# Designing a minibinder against the urease accessory protein UreF

UreF, here from a Gammaproteobacteria bacterium, is one of the accessory proteins that help load nickel into the enzyme urease. The sequence used may be a single domain of it.

Target sequence: MRTRRPSVSAAAEARLWQLISPAAPVGAFHYSQGLEAAVEHGWVDDAAGLQKWLHAHLGRVLVRVDLPLISRAMAAWNVRDTAGLLQWDALALACRETRELRDEQRQMGHALGRLARGLGDVYPGAELCYSVAFGVMAANRNIPDERALAGFGFAWCENQIVAAQKLLPIGQIAGQQMLGDLAARLDNLVGEALCCDDASIGLCIPHGSVASARHETQYSRLFRS

The binder is a 63-residue minibinder, and its sequence changed one or two residues at a time.

Starting design: MSNPFSSGALIRMNIKVREAHNAYNDKNGGYSESSRRFAQVYLKISEVKDEDELDEILDKVFR

Co-folded model of the target and the binder:
Amino acid sequence: MRTRRPSVSAAAEARLWQLISPAAPVGAFHYSQGLEAAVEHGWVDDAAGLQKWLHAHLGRVLVRVDLPLISRAMAAWNVRDTAGLLQWDALALACRETRELRDEQRQMGHALGRLARGLGDVYPGAELCYSVAFGVMAANRNIPDERALAGFGFAWCENQIVAAQKLLPIGQIAGQQMLGDLAARLDNLVGEALCCDDASIGLCIPHGSVASARHETQYSRLFRS
Amino acid sequence: MSNPFSSGALIRMNIKVREAHNAYNDKNGGYSESSRRFAQVYLKISEVKDEDELDEILDKVFR
């Protein structure tokens, strides 16, 4: 395969760091995405349980939904395929199964869009889900796909650990150890996400759904998140 | 995954299925039941020949 070698300047890297920074005025990643309920129900009660929770959600949500959609948003925006971008946005929203999760994506996306326009970005005239908005901004900054996805994944895990620390007695050192463990896995996670074809975005969850239609209890547990 | 639909059609079909599931779940709140209905669509999706037939299946399954 012919590769376009990415040329990433210090300025381009810093622009990625700006997008993933907890200080970005997009609404900090306060949302637990089911972690608070998992803690309340006793499914996550210590650092080991949190690590298991993070691994499960990385494989089912980040790798199979958000990261592939960021890649698609970047590709569409790079060629100003607005119709394609909006179709990916509709899929991103549809993959959020509760009203609360959909509202979260819209609110965070709206805030990121306001940041983009405030920074002078060329930006679509439509409100976008957070992951799609992130892809647009990453594309505007010429951030390579692999780095944008890795940065998003890192920030996601950091936010989950911070949320867990508000709910459980997990120390700062233990949190950093978990984050380091995740960082060691980012290349594999990004590789999996980039291999996700259009037909299978979010459908990895439906593969579990087909099995669950024959074994109902397993599927029900998946959707209590 | 290989199937007879274009990439664009697959995206539209994926969105339709998920939106029907979400609407059912928003209205009814029963994750176990909505998940079962969602899976019924995917057991039939290989038999769907066009988007109109998918719409008919979704209307029946998420009634």

Structures and outcomes alike are computed, not measured: the effect of each mutation was inferred from how a structure prediction model scored the interface.

## The site and the starting contacts

The site on the target combines helices and loops. Its helices offer Q87 and W88, then a small, greasy stretch of A90, L91, A94 and C95, with the positive charge of R102 further along. Loop residues R96 and E97 lie nearby, and D198 leads into another loop containing I201, G202 and L203.

In the starting model, binder helix 1 did most of the work. S7 hydrogen-bonded to the target's D198, I11 packed against Q87 and W88, and I15 against A90 and L91. R18 sat over A94, C95 and G202, while N22, N25 and D26 reached the E97 to R102 end. From helix 2, Y42 touched L203.

## The middle and far end of helix 1

Trial 1 paired R12->F with D26->V, both on helix 1. The double mutant's target binding was predicted to be diminished, so the current lead was still the starting design. R12 had only grazed the target's Q87, but D26 packed on R99 and formed a salt bridge with R102. The mutant's pose was too uncertain to read new contacts. Valine carries no charge, so losing the attraction to R102 is a likely part of the cause, though the pair cannot be separated.

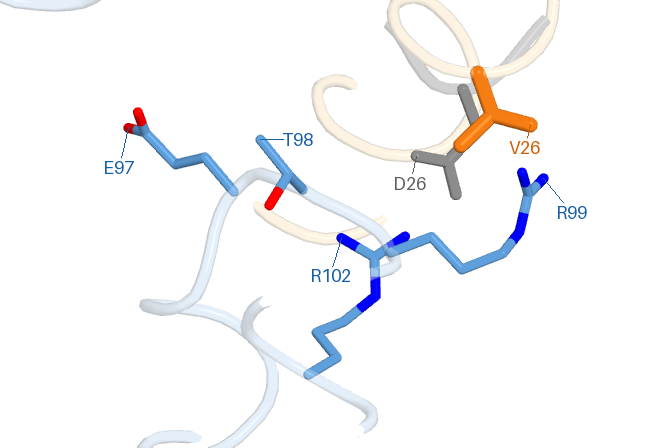
D26->V from trial 1 laid onto the earlier design's pose, with the old side chain gray, the new one orange and the target's E97, T98, R99 and R102 blue. In every panel, a dashed line is a polar contact in that particular model; some don't hold up in repeat predictions, and the text doesn't count them.

Trial 2 brought R18->H on helix 1 and S32->E on helix 2. In summary, a predicted improvement, and both mutations were carried forward. R18 had packed on the target's A94, C95 and G202 and hydrogen-bonded to the backbone of G202. H18 kept the packing without that bond. Histidine is shorter than arginine, which may suit these small neighbors better. Position 32 had no steady target contact before or after, so its share is unknown.

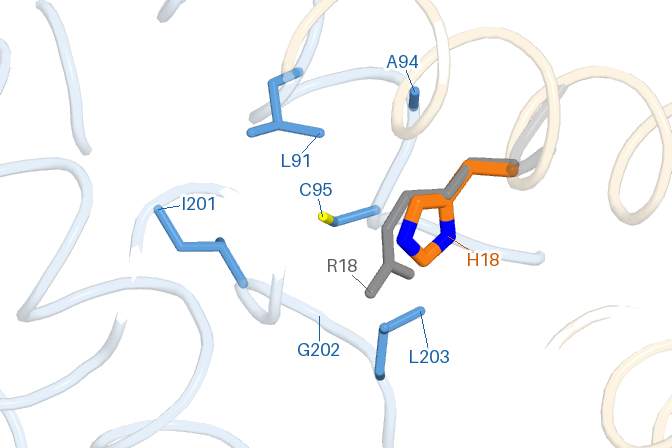
R18->H, with the old binder laid onto the new pose and the target's L91, A94, C95, I201, G202 and L203 drawn.

Trial 3 tested H18->F and N25->L on helix 1. Together they were predicted to make the binder bind the target much worse, and the current lead kept H18 and N25. H18 had packed on the target's A94, C95 and G202, and N25 had hydrogen-bonded to the backbone of E97. No reliable pose emerged for the mutant. Both changes replace a polar side chain with a nonpolar one, a plausible source of the loss, but neither can be blamed alone.

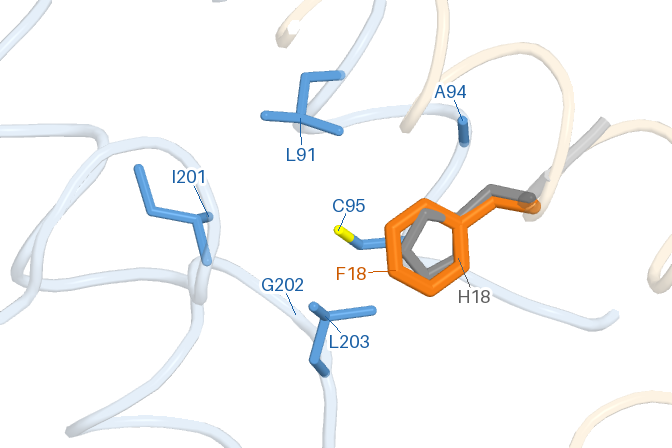
H18->F beside the target's L91, A94, C95, I201, G202 and L203.

Trial 4 joined D26->E on helix 1 to E32->D on helix 2. For this mutant, target binding was predicted to be diminished, and neither change was kept. D26 had paired with the target's R99 and R102, while E32 touched nothing steadily. Both mutations preserve negative charge, so charge alone does not explain the result. With no dependable pose for the mutant, the cause stays open.

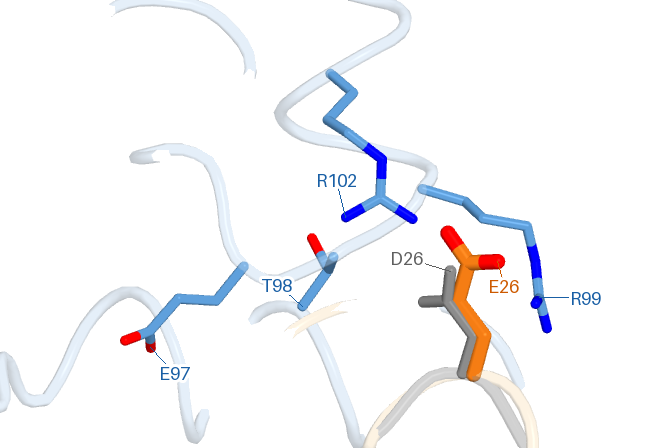
D26->E laid onto the earlier design's pose, near the target's E97, T98, R99 and R102.

Trial 5 put E19->A and N22->R together on helix 1. The summary is a large predicted setback, leaving the current lead unchanged. E19 had made only slight contact with the target's A94. N22 was busier, hydrogen-bonding to the backbone of A94 and R96 and packing on E97. The mutant's placement was not trustworthy. Arginine is much larger than asparagine and may not fit where N22 did, but E19->A could also have contributed.

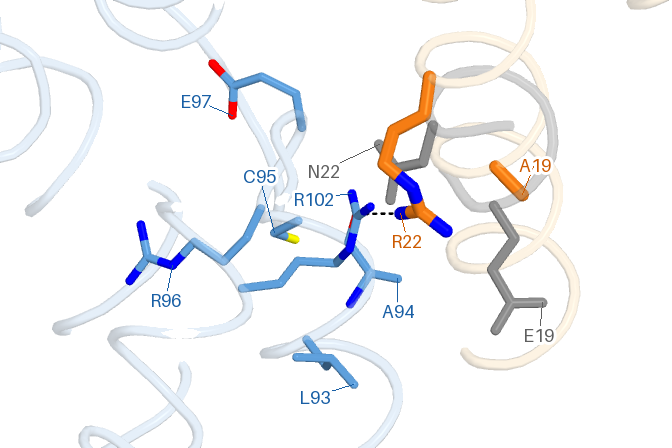
N22->R and E19->A, with the target's L93, A94, C95, R96, E97 and R102.

## The start of helix 1 and the face of helix 2

Trial 6 combined S7->R, near the start of helix 1, with Y42->K on helix 2. The pair was predicted to make the binder bind the target better, and both joined the current lead. S7 had hydrogen-bonded to the target's D198; R7 packed on D198 and formed a salt bridge with it, despite lying near the like-charged R72. Y42 had packed on L203, and K42 did so too while hydrogen-bonding to its backbone. The opposite charges of R7 and D198 probably helped, but the trial does not divide the credit.

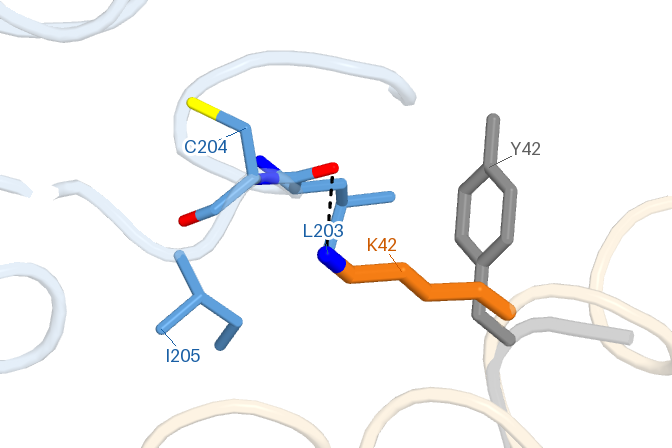
Y42->K alongside the target's L203, C204 and I205.

Trial 7 introduced I15->N on helix 1 and S35->G on helix 2. This mutant's target binding was predicted to be strongly diminished, and the current lead kept I15 and S35. I15 had packed on the target's A90 and L91, whereas S35 made only slight contact with I205. The mutant yielded no clear pose. Polar asparagine is a poor match for those greasy neighbors, a likely reason for the drop, though S35->G came with it.

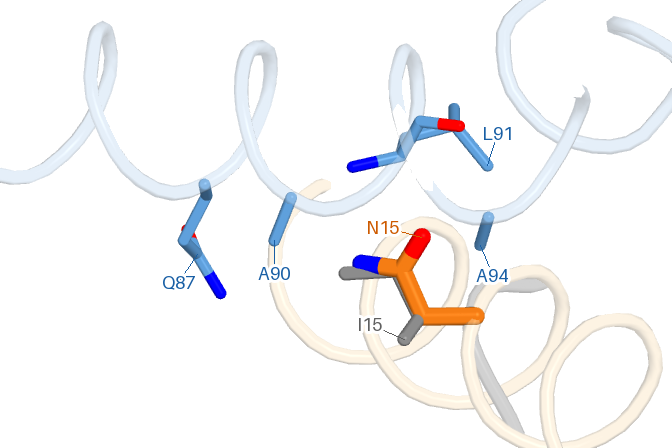
I15->N laid onto the earlier design's pose, with the target's Q87, A90, L91 and A94.

Trial 8 returned to position 18 with H18->Y, plus S35->D on helix 2. In summary, another large predicted setback, and neither was adopted. In the current lead, H18 packed on the target's A94, C95, G202 and L203 and hydrogen-bonded to the backbone of I201 and G202. The mutant's contacts could not be read with confidence. Tyrosine is bulkier than histidine and may crowd this spot, but the effect of S35->D is not separable.

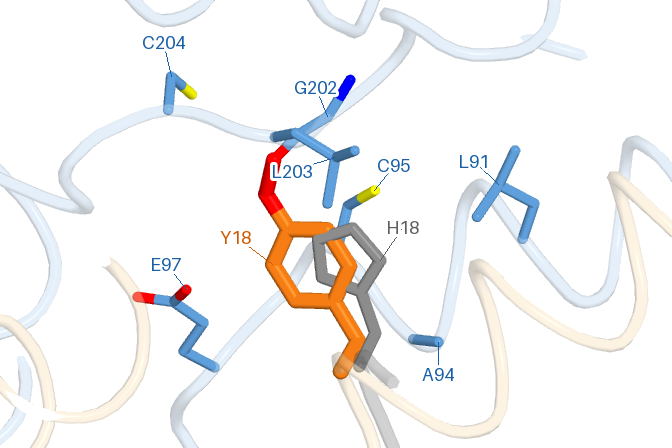
H18->Y with the target's L91, A94, C95, E97, G202, L203 and C204.

## From helix 1 into the loop

Trial 9 made a single mutation, D26->R, toward the end of helix 1. It was predicted to make the binder bind the target worse, so D26 stayed in the current lead. D26 had packed on the target's R99 and formed a salt bridge with R102; R26 instead placed a positive charge near R102. That repulsion is the likely reason. Elsewhere, R7 gained packing on W88 and was no longer close to R72, which did not make up the difference.

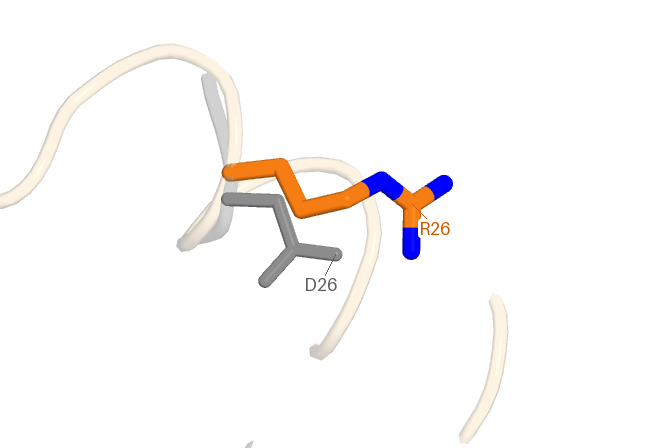
D26->R, with the old binder laid onto the new pose and no target residue close enough to be drawn.

Trial 10 changed only H18->M on helix 1. The mutant's target binding was predicted to be diminished, and H18 remained. M18 still packed on the target's A94, G202 and L203 but lost C95 and the hydrogen bonds to the backbone of I201 and G202. Methionine's nonpolar side chain is a poor substitute for histidine in such bonds, which probably explains the decline. New packing by N22 on E97 and Y31 on I205 did not offset it.

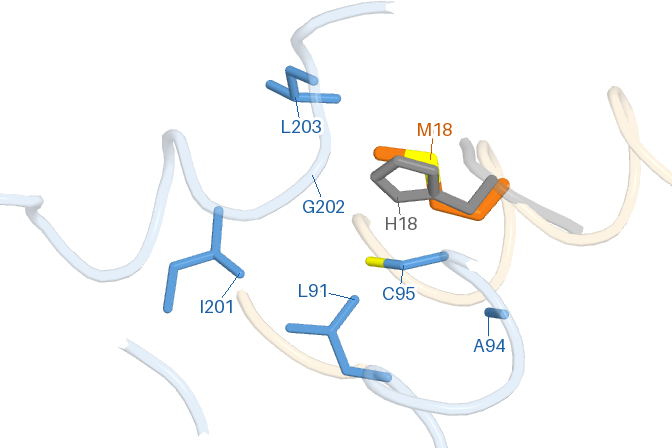
H18->M beside the target's L91, A94, C95, I201, G202 and L203.

Trial 11 altered the loop between the helices with Y31->D alone. In summary, a predicted improvement, and D31 entered the current lead. Y31 had packed on the target's E97, S209 and A213; D31 touched nothing steadily. The whole pose shifted, however. R7 now packed on W88, N22 on E97, and K42 hydrogen-bonded to the backbone of A199, while H18 lost L203, H21 lost E97 and D26 lost R99. The gain may come from this rearrangement, since D31 itself offers no contact to explain it.

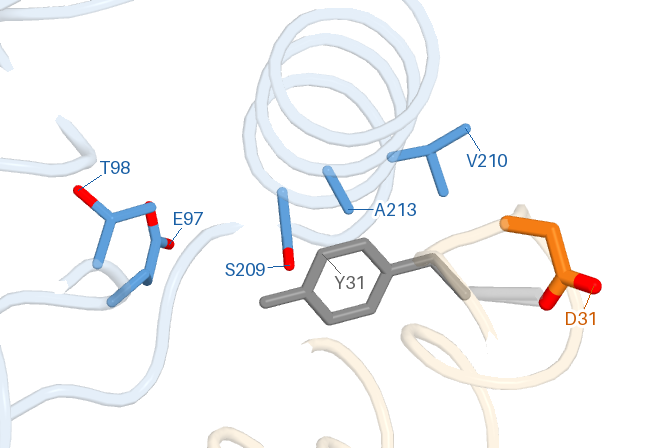
Y31->D with the target's E97, T98, S209, V210 and A213.

## Back to the start of helix 1

Trial 12 paired G8->S with E19->Q, both on helix 1. Together they were predicted to make the binder bind the target better, and both were carried forward. G8 had only brushed the target's Q87; S8 hydrogen-bonded to Q87 through its backbone and its side chain. Glycine has no side chain to offer, so the added hydroxyl is a reasonable explanation. Position 19 made the same slight contact with A94 as before, but the pose also shifted, so the credit stays shared.

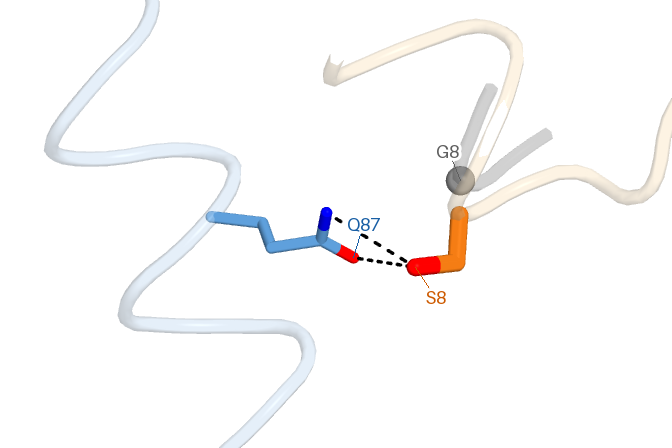
G8->S facing the target's Q87.

Trial 13 combined L10->H on helix 1 with D31->E in the loop. The double mutant was predicted to have strongly diminished target binding, and the current lead was unchanged. Position 10 grazed the target's A199 either way, and position 31 had no steady contact either way. The pose moved: N14, V17 and H18 gained packing on L203, but R7 lost W88 and K42 lost its hydrogen bonds to the backbone of A199 and I201. Those losses fit the drop, though nothing shows which mutation caused them.

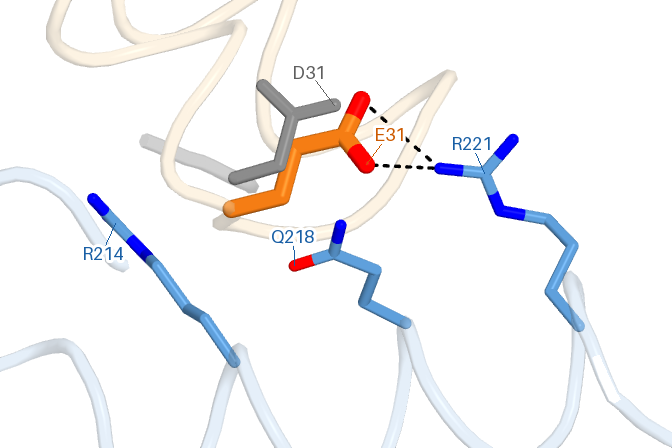
D31->E, with the old binder laid onto the new pose and the target's R214, Q218 and R221 drawn.

## Helix 2, the loop and the tryptophan contact

Trial 14 set G29->N in the loop beside K42->F on helix 2. The summary is a large predicted setback, and neither was kept. K42 had hydrogen-bonded to the backbone of the target's A199 and I201 and packed on L203. F42 packed on L203 and C204 but cannot form such bonds with its side chain, a likely reason for the loss. N29 only skimmed A213. H21, N25 and D26 gained contacts with E97 and R102, while R7 lost W88 and L43 lost L203.

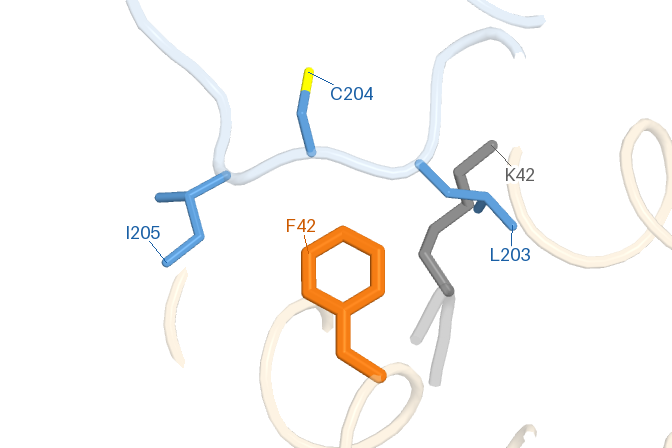
K42->F, with the old binder laid onto the new pose and the target's L203, C204 and I205 drawn.

Trial 15 restored the starting residues at two positions, D31->Y in the loop and K42->Y on helix 2. They were predicted to make the binder bind the target much worse, so D31 and K42 stayed. Y31 packed on the target's E97. Y42 packed on L203 and hydrogen-bonded to its backbone, but the bonds to A199 and I201 were gone. D26 regained R99 and R102 and F38 gained L203, while R7 lost W88 and L43 lost L203. Tyrosine lacks lysine's charge and reach, which may matter here, but the mutations were not separated.

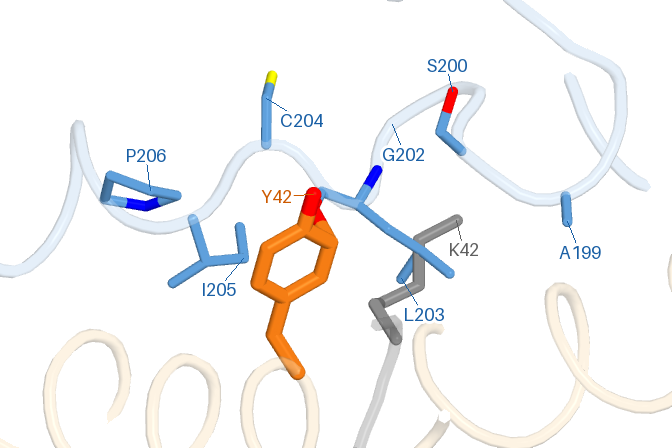
K42->Y with the target's A199, S200, G202, L203, C204, I205 and P206.

Trial 16 tried I11->V on helix 1 with E32->K on helix 2. The mutant's target binding was predicted to be preserved, and the current lead kept I11 and E32. V11 still packed on the target's Q87 and W88 and added L91. Both side chains are greasy and similar in shape, which probably accounts for the small effect. Position 32 again had no steady contact, although the pose shifted.

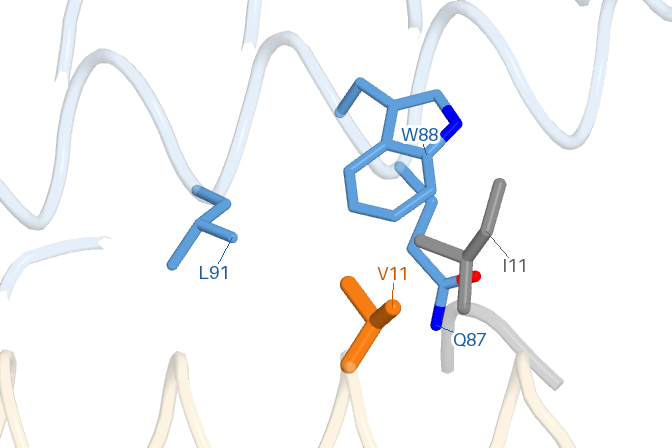
I11->V against the target's Q87, W88 and L91.

## What this target wants from a binder

The best design overall was the lead from trial 12, carrying S7->R, G8->S, R18->H, E19->Q, Y31->D, S32->E and Y42->K. Its binding was predicted to be far better than the starting design's, with a confidently modelled interface.

Final design: MSNPFSRSALIRMNIKVHQAHNAYNDKNGGDEESSRRFAQVKLKISEVKDEDELDEILDKVFR

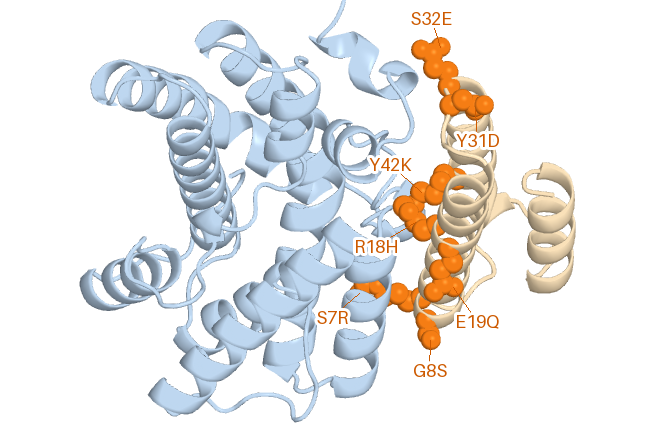
The whole final complex, with the target pale blue, the binder pale orange and the side chains that differ from the start shown as orange spheres.

The predictions favor a helix 1 that matches the target's chemistry along its length. Near its start, a positive side chain at position 7 can pair with the target's D198, and a small hydroxyl at position 8 can reach Q87, though each arrived with a partner mutation. Position 11 wants a greasy, branched side chain against Q87 and W88, where isoleucine and valine looked equivalent. Position 15 appears to want the same against A90 and L91. N14, never varied, hydrogen-bonds to the backbone of D198, A199 and I201.

At position 18, histidine was favored over every alternative tried, but only methionine was tested alone. Phenylalanine and tyrosine are best avoided there, with some doubt. N22 suits the A94 and E97 area, and arginine looked risky. At position 26, positive charge near R102 is to be avoided; no replacement for aspartate helped, even though the final model shows no steady contact for it.

On helix 2, lysine at position 42 was favored over aromatic residues for reaching the backbone of A199 and I201, while L43 adds packing on L203. In the loop, aspartate at position 31 beat tyrosine when changed alone, a reminder that a residue without contacts can still influence how the rest of the binder sits.